# A minibinder against an RNase III domain-containing protein from Orbiliaceae

Target sequence: MAKVVNIQKIQNAIGYVFKSNTLVEEALESTGHARLVSGKGDGHRRLASLGDKVLGLVQIDQWYGTQQTRGIADVLLKDNVTNRRLQECADQLGITSEILVAPEQAYLHLQGGQIGRVTSASAVEALLGAVWLDSNRDFEQVKKVVCKLGIMDNES

Starting binder: DREEKLEEIRDYMRAIIRFAKENPGVDRERSRRIYKLFRKLAEELGSTEEVDRLLREFREFLSQ

Modelled complex:
Amino acid sequence: MAKVVNIQKIQNAIGYVFKSNTLVEEALESTGHARLVSGKGDGHRRLASLGDKVLGLVQIDQWYGTQQTRGIADVLLKDNVTNRRLQECADQLGITSEILVAPEQAYLHLQGGQIGRVTSASAVEALLGAVWLDSNRDFEQVKKVVCKLGIMDNES
Amino acid sequence: DREEKLEEIRDYMRAIIRFAKENPGVDRERSRRIYKLFRKLAEELGSTEEVDRLLREFREFLSQ
């Protein structure tokens, strides 16, 4: 049997309780795992695509309120910067250990190394996509999750 | 901890072997590399009988 995702750990980490465990399980299965281990489609790829746009909406919404220039928004939304931050969040919150990864990445992680940045970032984005769908597109709930992840500063 | 890591190796090995048997077009060179990685890790951890059996099963499959 393939590794089982600890859904309660994920819910605690992101501050959201899913109605559907299926969405959480899909979000945490990387494409490499789906294609080589489970045989179940493309894993979290579609959810990550959705979550990428949801995250972008949260970020641009916050930027608009700051009165900062569009150039600053472009920097904030640059994929490389965002992916690095998403991987850091996954590591800090214990999400990384629950990601179902390709066998080569599992080896690296078991040796104490990092899994691929794109894999980590995609899993976090996929979780945001899952929250968006599970919450029935509740933007305020997604913003709370993004803040809990530490991608954006908490409002004070 | 050692036992959790060996359980993960076991679970991956079971799934990979099943997938390879069900899919004749599997990339055998990549599969051999995966086998070597997990064998090395299992040896470093102090493997179990079950993990060793799965590693032998996979190696035998890949030798066909």

All structures and effects on binding described here were predicted computationally, and none was measured.

## Contacts along the two binder helices

A15R, in the binder's first helix, was predicted to weaken binding. Ala15 had only grazed the target's Val37, whereas arginine packed against Val37 and Ala2 and hydrogen-bonded to His33. These added contacts did not explain the loss.

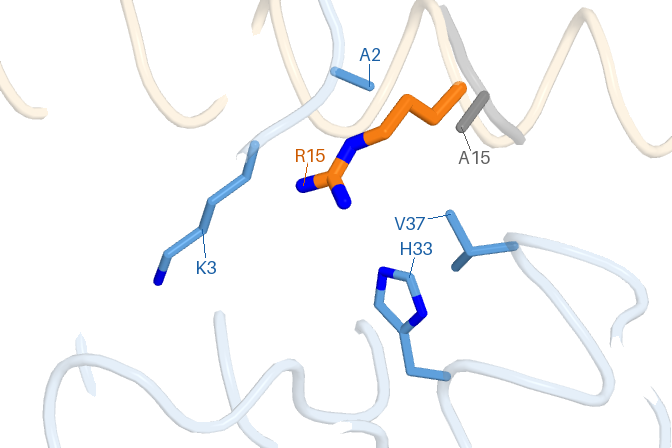
A15R near the target's Ala2, His33 and Val37, with the old side chain in gray, the new one in orange and target residues in blue. The close-ups each come from a single predicted structure, whose polar contacts are dashed; the discussion ignores those that don't recur across predictions.

With I16D, in the same helix, computed binding went down sharply. Ile16 had rested on the target's Pro103, and the mutant could not be placed with confidence. A carboxylate probably paid heavily for shedding water against a nonpolar ring.

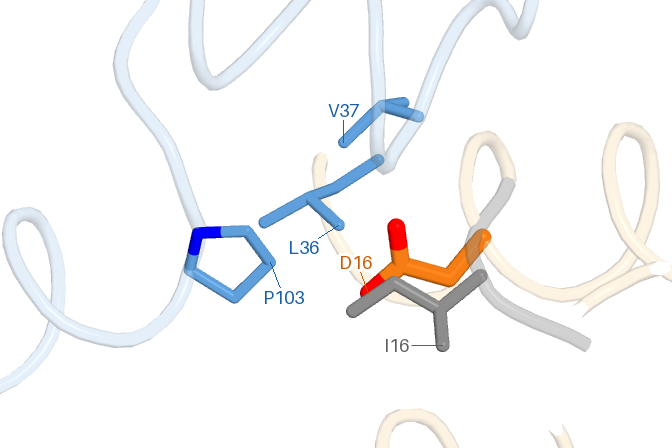
I16D beside the target's Leu36, Val37 and Pro103.

L37V, in the second helix, had a strongly negative predicted effect. The binder's Leu37 had packed on the target's Glu104 and Tyr107, and no reliable complex emerged with valine. Though still hydrophobic, valine is shorter and less favorable in helices, and either could have mattered.

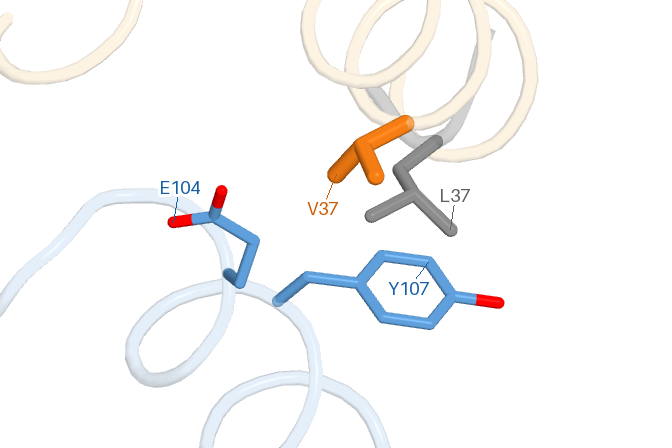
L37V laid onto the parent's pose, with the target's Glu104 and Tyr107.

E8W was predicted to weaken binding greatly. Glu8, in the first helix, had lain against the target's Leu110, while the tryptophan mutant had no well-defined binding mode. A large, rigid indole may not have fitted there.

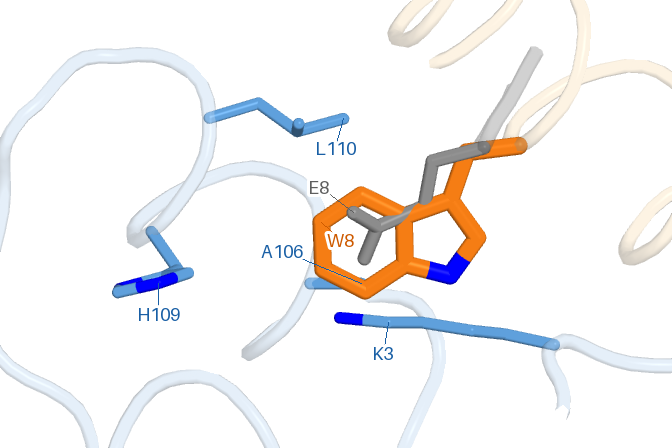
E8W among the target's Lys3, Ala106, His109 and Leu110.

Computed binding went far down with I34L. Ile34, in the second helix, had packed on the target's Pro103 and Glu104, and with leucine the binder's placement became uncertain. The two residues are isomers, so the site seemed to depend on where the side chain branched.

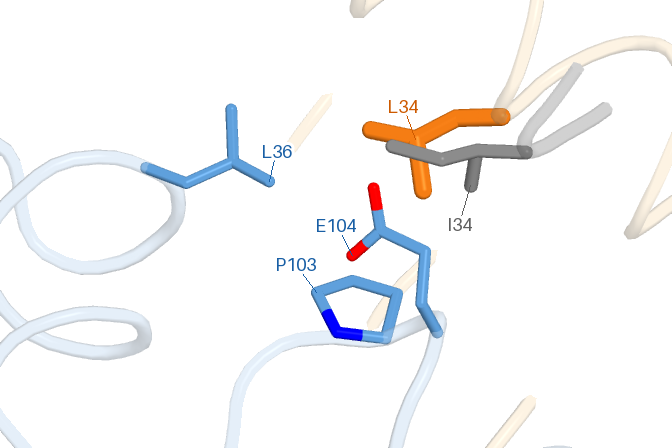
I34L next to the target's Leu36, Pro103 and Glu104.

For R30Y, also in the second helix, the predicted effect was strongly negative. Arg30 had packed on the target's Leu36 and formed a salt bridge with Glu104. Tyrosine gave no trustworthy pose, plausibly because a neutral ring could not replace that charge pair.

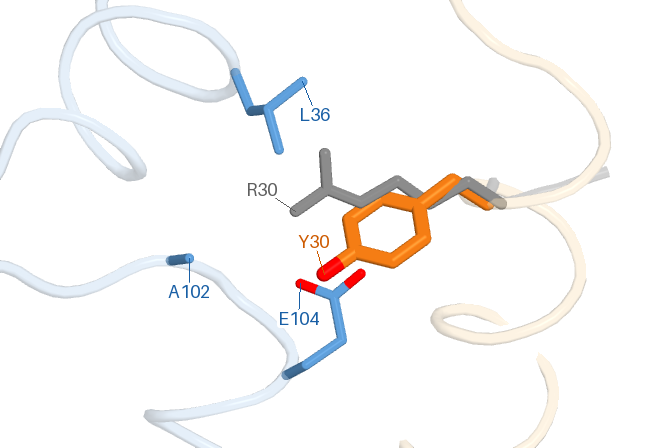
R30Y superimposed on the parent's pose, with the target's Leu36, Ala102 and Glu104.

## The target's N-terminus and the Arg35–Gly39 stretch

D11R left computed binding about the same. Asp11, in the first helix, had just brushed the target's Met1, and arginine instead packed on Ala2 and Lys3. That even a charge reversal mattered so little suggested a peripheral position, and the parent was kept.

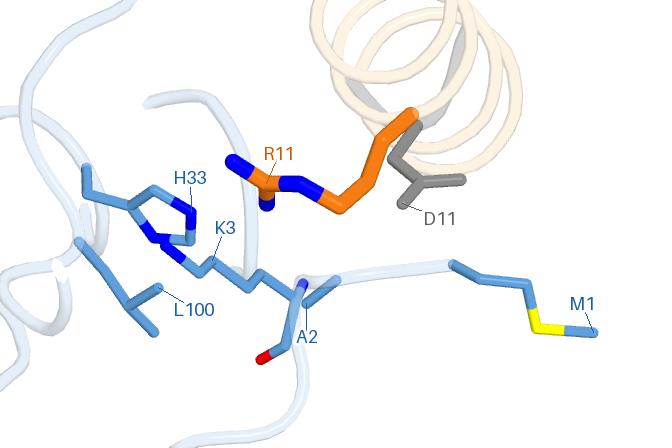
D11R near the target's Met1, Ala2 and Lys3.

F19N was predicted to strengthen binding greatly. Phe19, in the first helix, had packed on the target's Leu36 and Gly39, where a helix gives way to a loop. Asparagine packed on Leu36 and Val37 and hydrogen-bonded to the backbone of Arg35 and Leu36. Carbonyls at the end of a helix often lack partners, and an amide can supply hydrogen bonds that a phenyl ring cannot, which probably explained the gain. The binder's Asp11 also acquired a hydrogen bond to the backbone of the target's Met1. This mutant became the parent.

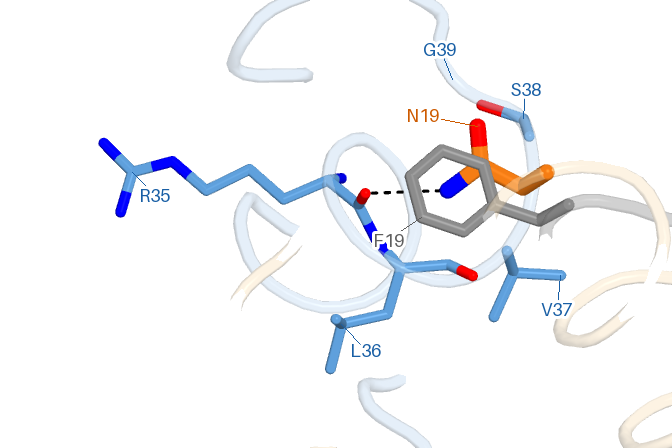
F19N against the target's Arg35 through Gly39.

## The salt bridge to the target's Glu104

On this parent, R30Q sent computed binding steeply down. Arg30 had packed on the target's Leu36 and Glu104 while pairing with the latter's charge. Glutamine kept the Leu36 contact and hydrogen-bonded to Glu104, but the salt bridge was gone, and the binder's Leu37 also lost its packing on Glu104. A neutral hydrogen bond was apparently a poor replacement.

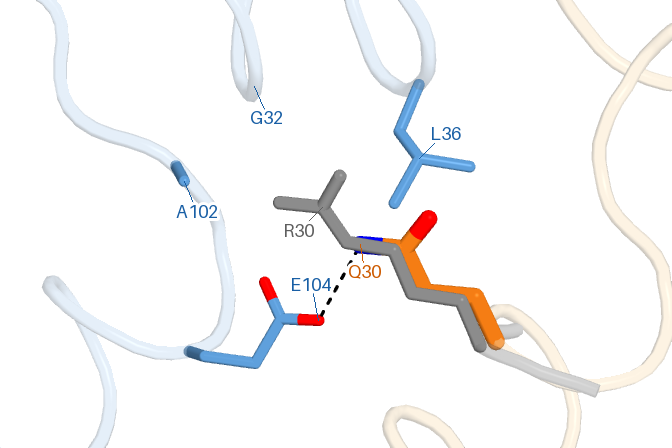
R30Q with the target's Gly32, Leu36 and Glu104.

The predicted effect of R30V was also strongly negative. Valine retained only the packing on the target's Leu36, and the binder's Ile34 lost contact with Glu104. Aromatic, polar and aliphatic replacements had all fared badly, pointing to a need for arginine's charge, perhaps together with its reach.

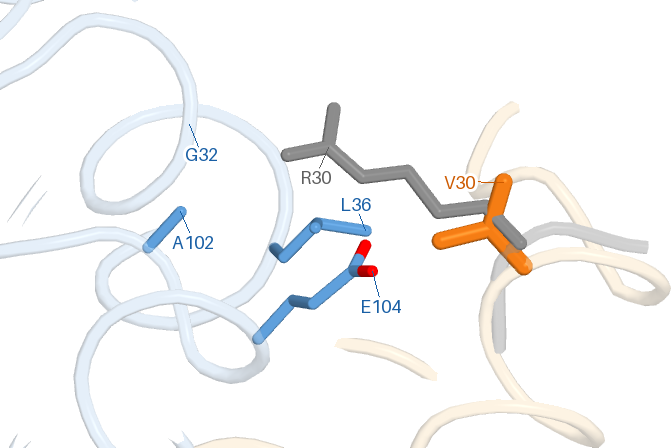
R30V with the target's Gly32, Leu36 and Glu104.

## The face of the first binder helix

D11G had essentially no predicted effect, and the parent stayed. Asp11 had packed on the target's Met1 and hydrogen-bonded to its backbone, whereas glycine made only a glancing contact. That bond therefore seemed to contribute little to the gain from F19N, as might be expected at a flexible chain end.

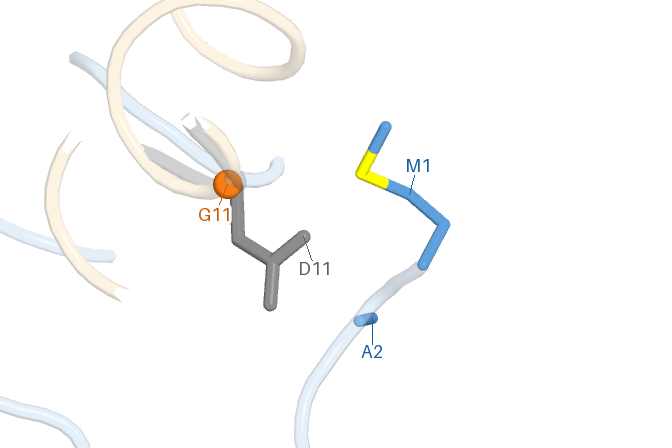
D11G beside the target's Met1 and Ala2.

Y12K was predicted to weaken binding severely. Tyr12 had nestled among the target's His33, Val37, Pro103 and Ala106 and hydrogen-bonded to the backbone of Val101, bridging separate stretches of the chain. No convincing complex was found with lysine, which probably could not fill the same space and would have brought a charge into largely nonpolar surroundings.

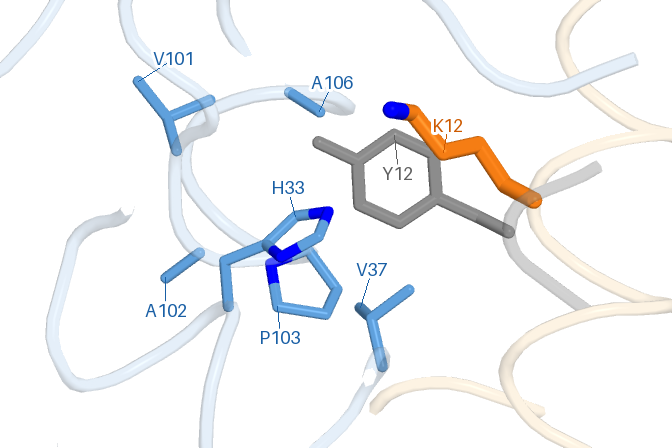
Y12K among the target's His33, Val37, Val101, Pro103 and Ala106.

Computed binding held steady with E8T, which was not carried forward. Threonine packed on the target's Leu110 as glutamate had. The negative charge thus appeared dispensable, consistent with bulk having been tryptophan's problem.

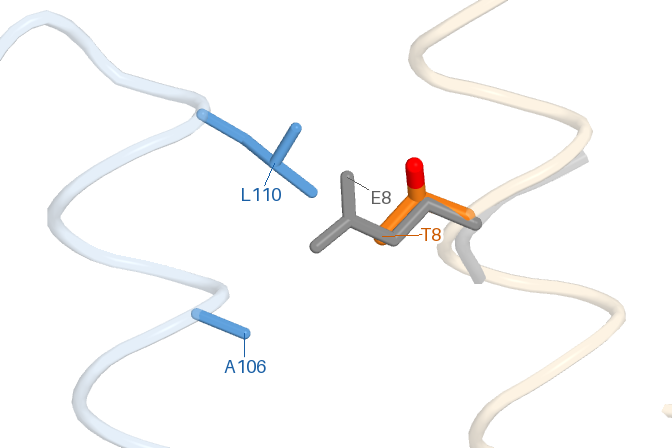
E8T next to the target's Ala106 and Leu110.

With A15E, computed binding went up, and the mutant became the parent. Ala15 had by then been packing on the target's Val37, and glutamate extended the contact to Ala2. The binder's Ile16 also gained packing on the target's Leu36, and Arg30 now lay against Gly32 and hydrogen-bonded to its backbone. Arginine at position 15 had reached Ala2 too, so length alone was an unlikely explanation. The acidic side chain may have suited this spot better, or the gain may have come from the changes elsewhere, though the two substitutions were made on different parents.

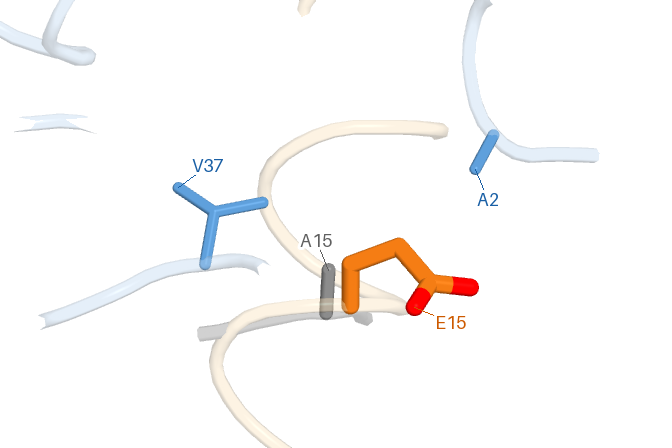
A15E against the target's Ala2 and Val37.

N19D had a large negative predicted effect. Asn19 had packed on the target's Leu36 and Val37 and hydrogen-bonded to the backbone of Arg35 and Leu36, but aspartate left the complex without a dependable pose. It has nearly the same shape yet lacks a side-chain donor, and its charge would repel carbonyl oxygens. This supported the idea that asparagine capped the target's helix.

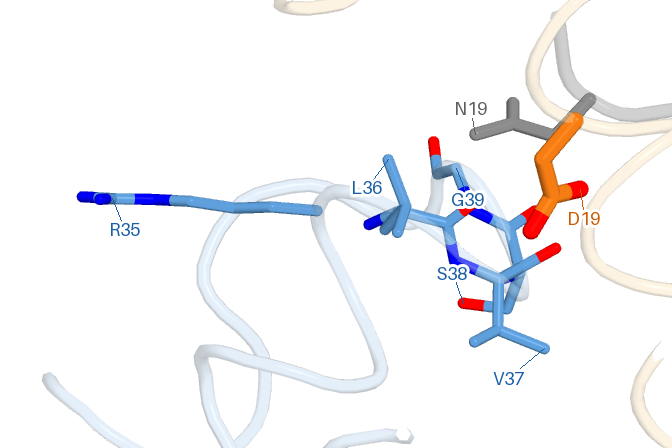
N19D overlaid on the parent's pose, with the target's Arg35 through Gly39.

Tried again on the parent carrying A15E, E8T made no appreciable difference to computed binding. Either side chain packed on the target's Leu110, and Glu8 was retained.

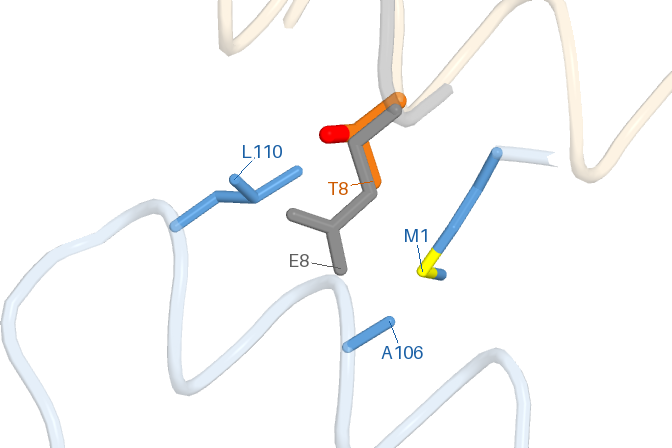
E8T with the target's Met1, Ala106 and Leu110.

## The complex and the target's preferences

The best design was F19N+A15E, which had a confidently modelled interface and far better predicted binding than the starting binder.

Final binder: DREEKLEEIRDYMREIIRNAKENPGVDRERSRRIYKLFRKLAEELGSTEEVDRLLREFREFLSQ

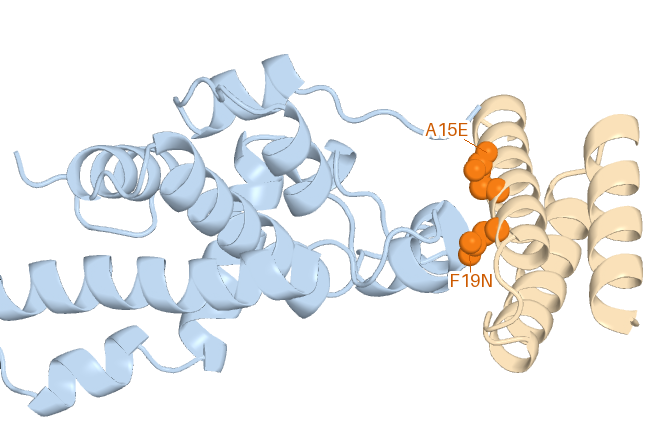
The whole final complex, with the target in pale blue, the binder in pale orange and the substituted side chains as orange spheres.

The predictions favored a closely fitted nonpolar patch around the target's Pro103 and Tyr107. On the binder, this meant an aromatic Tyr12 that also hydrogen-bonded to the target's backbone, isoleucine at 16 and 34, and leucine at 37. The binder's Phe38 and Leu41 joined this patch, Lys5 met the target's Leu110, and Arg18 bonded to the backbone of the target's Val37, but none of these was varied.

Beside that patch, the predictions favored specific polar partners: a small, neutral hydrogen-bond donor at binder position 19 for the backbone of the target's Arg35 and Leu36, and a long, positive side chain at 30 for the target's Glu104. Glutamate was the preferred residue at binder position 15, while 11 was permissive and 8 accepted glutamate or threonine.

The binder changes they disfavored were aspartate at 16 or 19, lysine at 12, arginine at 15, great bulk at 8, loss of the charge at 30, and even the conservative hydrophobic swaps tried at 34 and 37.